Scientist: The target is a bacterial winged helix-turn-helix domain-containing protein: MEHEIGEAAGQIWRWLEENGETTVARLKQDTKLTEPLVYMGIGWLAREGKIELIKDKRTVKVVLNRSRAA

The starting antibody Fv is: VH: QVQLVQSGAEVKKPGASVKVSCKASGYTFTSYAIHWVRQAPGQGLEWMGYISRDGRRKKYAQNFQDRVTMTRDTSISTAYMELSRLRSDDTAVYYCARRLLRRSGSGFDYWGQGTTVTVSS VL: DIVMSQSPSSLSASVGDRVTITCKSSQSVDFFSDGASWLAWYQQKPGKSPKLLIYWGRRRESGVPDRFSGSGSGTDFTLTISSLQPEDFATYYCQQDYSSETFGQGTKLEIK

Each chain is numbered sequentially, with H: and L: marking the antibody's heavy and light chains and target residues unprefixed. All structures and binding outcomes are computed, not measured.

Would dropping L:Trp38Val from the panel mean missing a better binder?

Colleague: No, predicted binding is about the same, so the start remains the running best. In CDR-L1, the tryptophan lies against Gly10, Trp13 and Arg14, whereas valine only grazes Arg14. Neighbouring loop residues gain contacts with Leu45, Glu48 and Lys50, which may compensate.

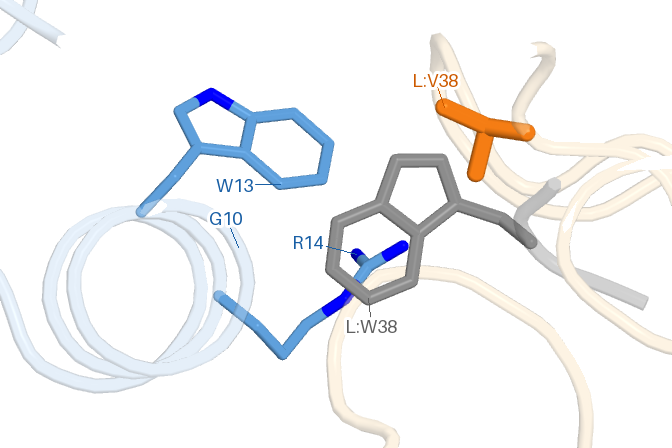
L:Trp38Val beside Gly10, Trp13 and Arg14, with the old side chain gray, the new one orange and target residues blue. Dashes in these pictures mark polar contacts in a single prediction; the text goes by what most predictions agree on, which may be fewer bonds.

Scientist: How does H:Arg57Lys + H:Arg99Tyr + H:Arg103Glu + L:Arg59Gln affect the bound state?

Colleague: It is predicted to be destabilised. Beforehand, H:Arg57 hydrogen-bonds to the Glu17 backbone, H:Arg103 brushes Gln11, and H:Arg99 and L:Arg59 form salt bridges with Glu18 and Glu7 respectively. The variant cannot be placed reliably. Losing positive charge opposite those glutamates may matter, but no change is isolated.

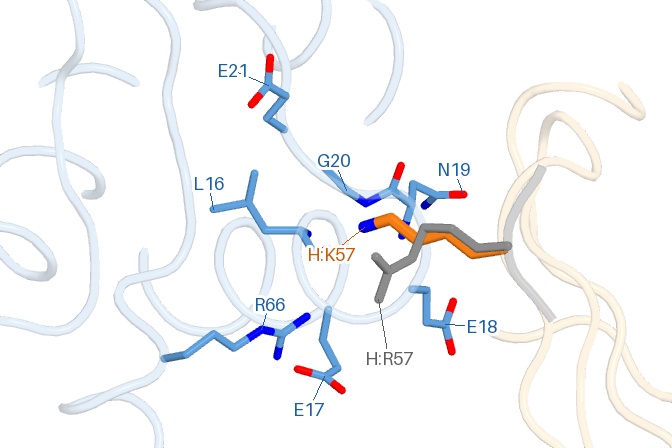
H:Arg57Lys overlaid on the earlier pose, near Glu17, Asn19, Gly20 and Arg66.

Scientist: Would L:Trp38Phe make a stronger or weaker binder?

Colleague: Weaker, by prediction, with no dependable pose to show whether phenylalanine still covers Gly10, Trp13 and Arg14. Since the smaller valine is tolerated, lost bulk alone cannot explain this.

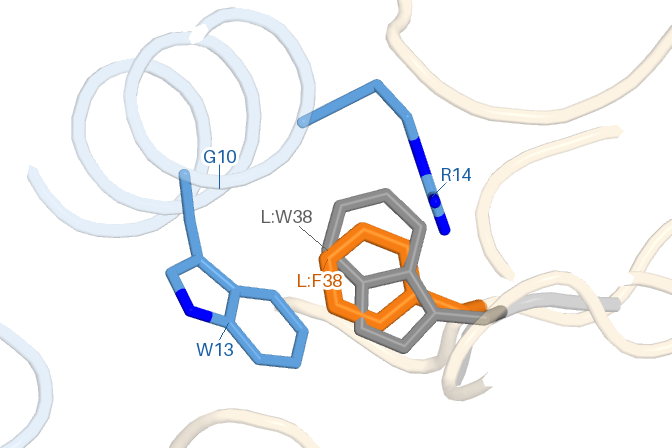
L:Trp38Phe beside Gly10, Trp13 and Arg14.

Scientist: Is the L:Asp97Met version a better binder than the running best?

Colleague: No, it is predicted to be poorer. This CDR-L3 aspartate meets Arg14 through a salt bridge, packing and a backbone hydrogen bond. Methionine's placement is uncertain, but a neutral, greasy side chain plausibly suits that charged neighbourhood less well.

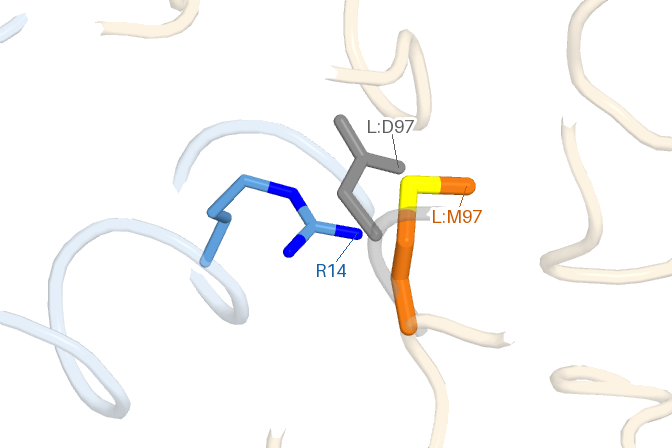
L:Asp97Met beside Arg14.

Scientist: If I leave out L:Phe32Leu + L:Asp97Glu, do I miss a better binder?

Colleague: Yes, keep it; predicted binding improves, making it the running best. In CDR-L1, phenylalanine touches Gly6, Ala9 and Trp44, while leucine sits against Trp44 and Glu48. Nearby, L:Ser33 gains hydrogen bonds to Glu48, and L:Asp34 meets Trp44. L:Glu97 retains the negative charge and the backbone hydrogen bond to Arg14, but loses the salt bridge. The loop's new contacts may drive the gain, though neither change can be credited alone.

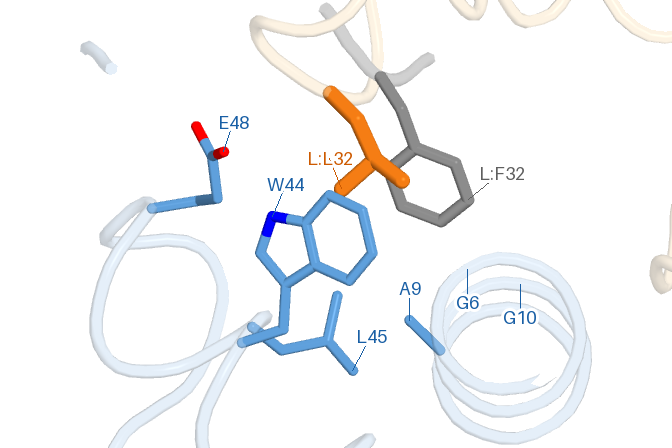
L:Phe32Leu among Gly6, Ala9, Trp44 and Glu48.

Scientist: How would you characterise the impact of H:Arg53Ser on the bound state?

Colleague: The modelled complex is stabilised, and this becomes the running best. The CDR-H2 arginine contacts Trp15 and Asn19 and forms a salt bridge with Asp30, but sits near the positive Arg26. Serine keeps the backbone hydrogen bond to Asn19 and adds one from its side chain. That bond and reduced repulsion may outweigh the lost bridge.

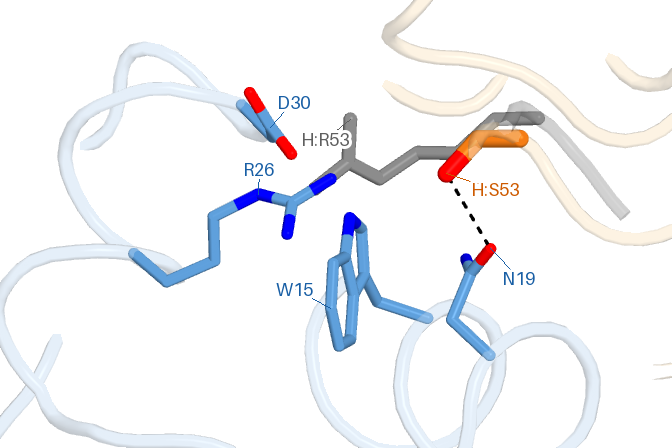
H:Arg53Ser with Trp15, Asn19, Arg26 and Asp30.

Scientist: With H:Ser52Arg + H:Arg102Asp, is binding stronger or weaker?

Colleague: Far weaker in the prediction. H:Ser52 rests against Asn19; arginine adds hydrogen bonds there but brings positive charge back near Arg26. In CDR-H3, H:Arg102's backbone bond to Gln11 gives way to aspartate contacts with Thr31 and Lys32, including a salt bridge to the latter. The pose shifts, and H:Arg99 loses its packing against Arg14. The new bonds apparently do not repay the disruption, whichever change causes it.

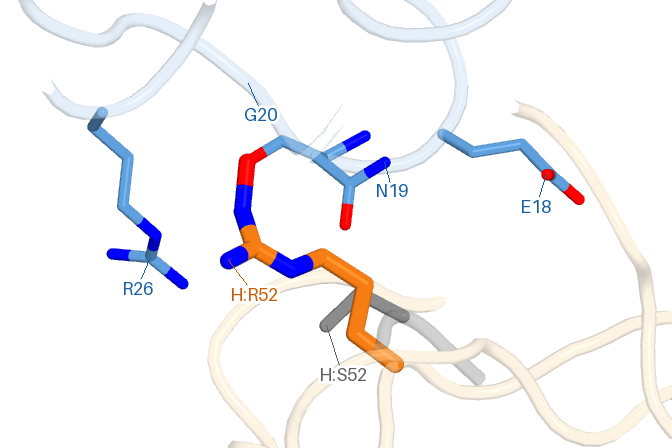
H:Ser52Arg near Glu18, Asn19, Gly20 and Arg26.

Scientist: Does H:Thr30Glu + H:His35Asn + H:Arg99Gln + L:Trp56Lys bind better than the running best?

Colleague: No, it is predicted to be far poorer, with no trustworthy pose. In the running best, H:His35 and H:Arg99 both bond to Glu18, L:Trp56 covers Gly6 and Glu7, and H:Thr30 skims Arg26. Disturbing two helical patches together may be too much, but the blame cannot be divided.

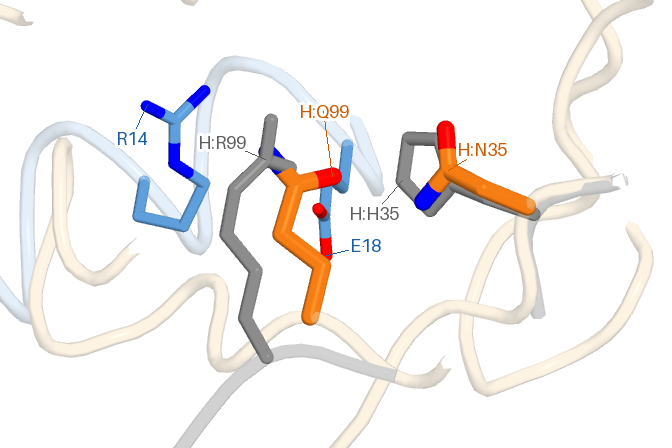
H:Arg99Gln + H:His35Asn overlaid on the earlier pose, beside Arg14 and Glu18.

Scientist: Would skipping H:Arg99Asp cost me a better binder?

Colleague: No, drop it; computed binding falls sharply. This CDR-H3 arginine lies against Arg14 despite their like charges, and pairs with Glu18. Aspartate could attract Arg14, but it is much shorter and could repel Glu18. Without a reliable pose, that remains an inference.

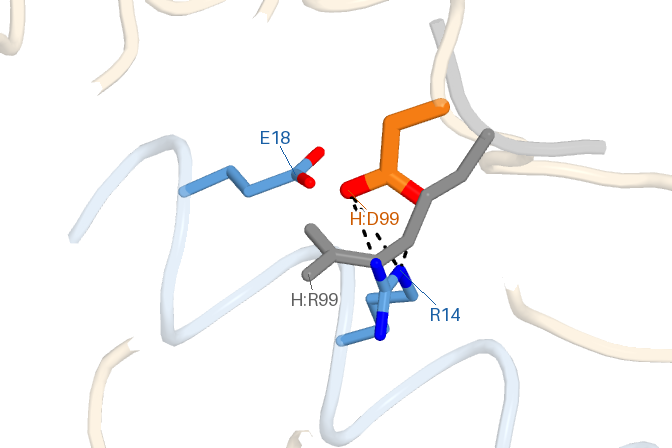
H:Arg99Asp beside Arg14 and Glu18.

Scientist: What does H:Ser104Asn do to the bound state?

Colleague: It is predicted to be greatly destabilised, and no clear pose emerges. The CDR-H3 serine only brushes Glu7, Gly10 and Gln11, so its contacts do not explain the loss. There may be little room for a larger residue.

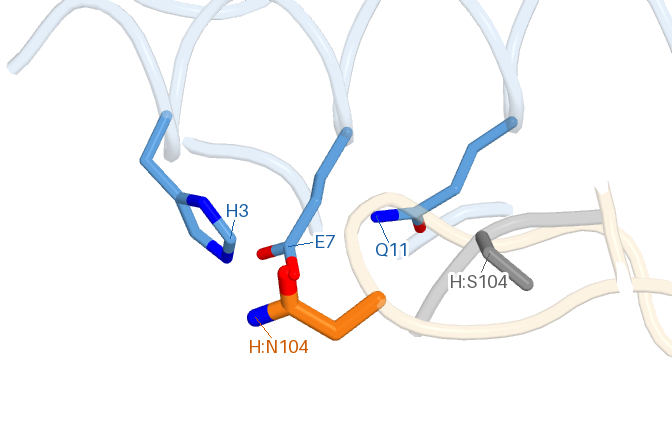
H:Ser104Asn overlaid on the earlier pose, near His3, Glu7 and Gln11.

Scientist: Would you call the L:Gly35His variant stronger or weaker?

Colleague: Stronger, as modelled, and it becomes the running best. The CDR-L1 glycine has no consistent target contact, whereas histidine lays its ring against Trp44. L:Leu32 also reaches Gly6 and Ala9, and the H:Arg103 backbone bonds to Gln11. These gains seem to outweigh losing the hydrogen bonds from H:His35 to Glu18 and H:Ser53 to Asn19, and H:Arg57's contact with Gly20.

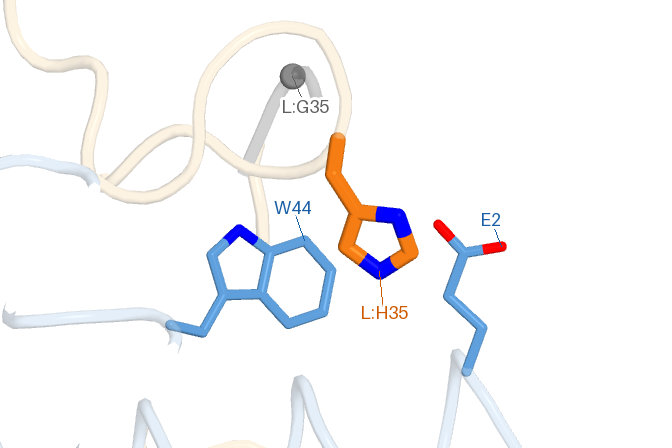
L:Gly35His with Glu2 and Trp44.

Scientist: Is H:Tyr32Phe + H:Arg57Tyr + H:Arg102Leu + L:Tyr98Phe better than the running best?

Colleague: No, expected binding is far poorer, and the variant's placement is unresolved. Beforehand, H:Tyr32 touches Glu18, H:Arg57 touches Asn19, and the H:Arg102 backbone bonds to Gln11. L:Tyr98 in CDR-L3 lies against Trp13 and Arg66, hydrogen-bonding to Lys50 and the Arg66 backbone. Removing its hydroxyl is one possible cause, untested alone.

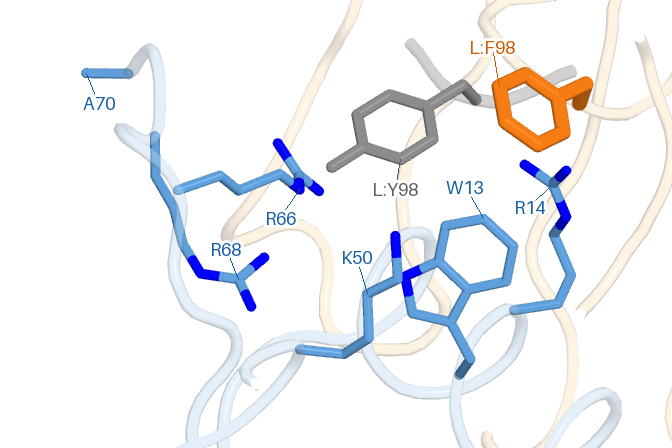
L:Tyr98Phe among Trp13, Arg14, Lys50 and Arg66.

Scientist: If I drop H:Ala33Arg, am I missing a better binder?

Colleague: No, predicted binding declines steeply. The CDR-H1 alanine sits against Glu18. Arginine offers a complementary charge but yields no credible pose, perhaps because it cannot fit where a methyl group does.

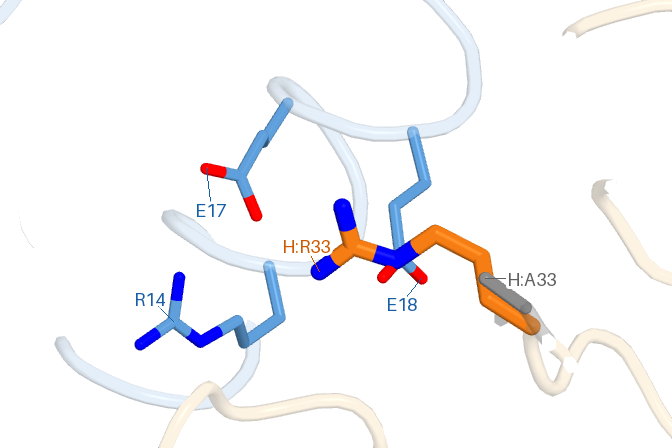
H:Ala33Arg overlaid on the earlier pose, near Arg14, Glu17 and Glu18.

Scientist: How does the bound state respond to H:Tyr50Phe + H:Ser52Asn + H:Ser53Ala + H:Asp54Asn?

Colleague: It is stabilised in the prediction, giving a new running best. By now the old CDR-H2 residues only skim the stretch from Glu17 to Asn19. H:Phe50 settles against Glu18, as does H:Asn52, which hydrogen-bonds to the Glu18 backbone and to Asn19. H:Ala53 and H:Asn54 make no lasting contact. The ring and amide plausibly tighten the fit, though the changes are assessed only together.

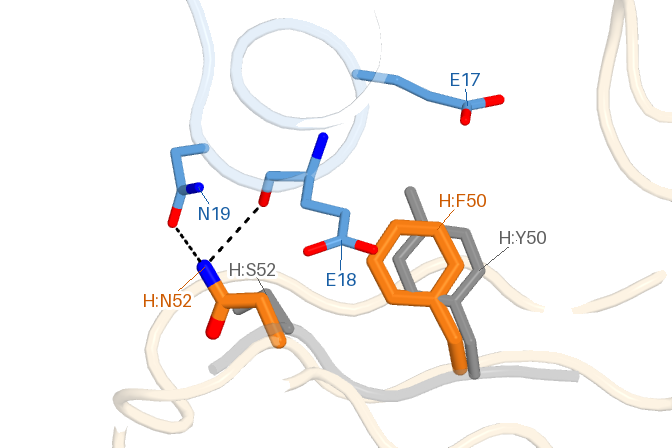
H:Ser52Asn + H:Tyr50Phe beside Glu17, Glu18 and Asn19.

Scientist: Would H:Arg99Lys give stronger or weaker binding?

Colleague: Much weaker, by prediction, with no dependable pose. The arginine still lies against Arg14, although its Glu18 salt bridge is now absent. Lysine preserves the charge, which suggests that arginine's reach or flat guanidinium group matters here.

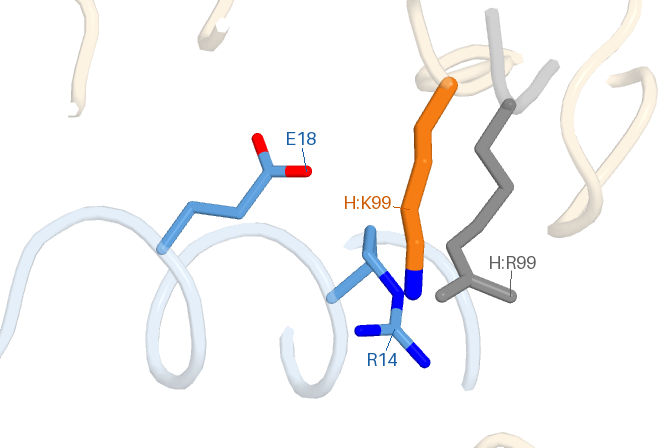
H:Arg99Lys beside Arg14 and Glu18.

Scientist: Which design comes out best overall?

Colleague: The one carrying H:Tyr50Phe + H:Ser52Asn + H:Arg53Ala + H:Asp54Asn + L:Phe32Leu + L:Gly35His + L:Asp97Glu. It is predicted to bind far better than the start, with moderate confidence in its interface.

Its sequence is: VH: QVQLVQSGAEVKKPGASVKVSCKASGYTFTSYAIHWVRQAPGQGLEWMGFINANGRRKKYAQNFQDRVTMTRDTSISTAYMELSRLRSDDTAVYYCARRLLRRSGSGFDYWGQGTTVTVSS VL: DIVMSQSPSSLSASVGDRVTITCKSSQSVDFLSDHASWLAWYQQKPGKSPKLLIYWGRRRESGVPDRFSGSGSGTDFTLTISSLQPEDFATYYCQQEYSSETFGQGTKLEIK

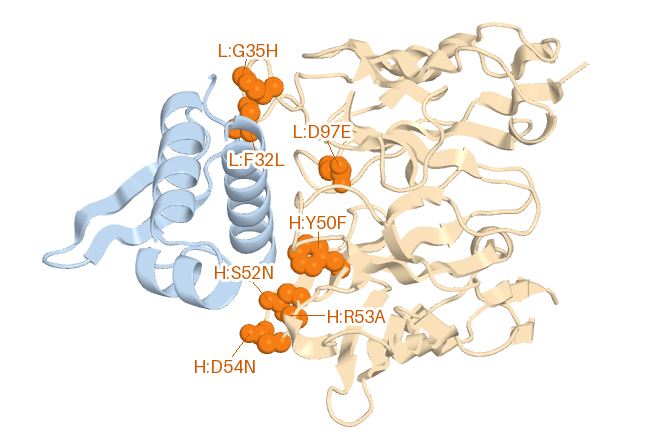
The final complex, with the target pale blue, the binder pale orange and side chains that differ from the start as orange spheres.

Scientist: What does this target want from a binder?

Colleague: The predictions favor hydrophobic and aromatic cover for its helices: L:Phe31 and L:Trp38 around Gly10 and Trp13, L:Trp56 by Gly6 and Glu7, and L:Leu32 and L:His35 on Trp44. Hydroxyls add bonds alongside, from L:Ser33 to Glu48 and L:Tyr98 to Lys50.

Around Arg14, they favor arginine specifically at H:99, an acidic residue at L:97, packing from H:Leu101 and a backbone bond from H:Gly105. Near Glu18 and Asn19, the preferred combination is a ring at H:50, an amide at H:52 and small residues at H:33 and H:53.

They argue against positive charge near Arg26, arginine at H:33, asparagine at H:104 and methionine at L:97. Conservative changes also need checking: lysine at H:99 and phenylalanine at L:38 both lower predicted binding, although valine at L:38 is tolerated.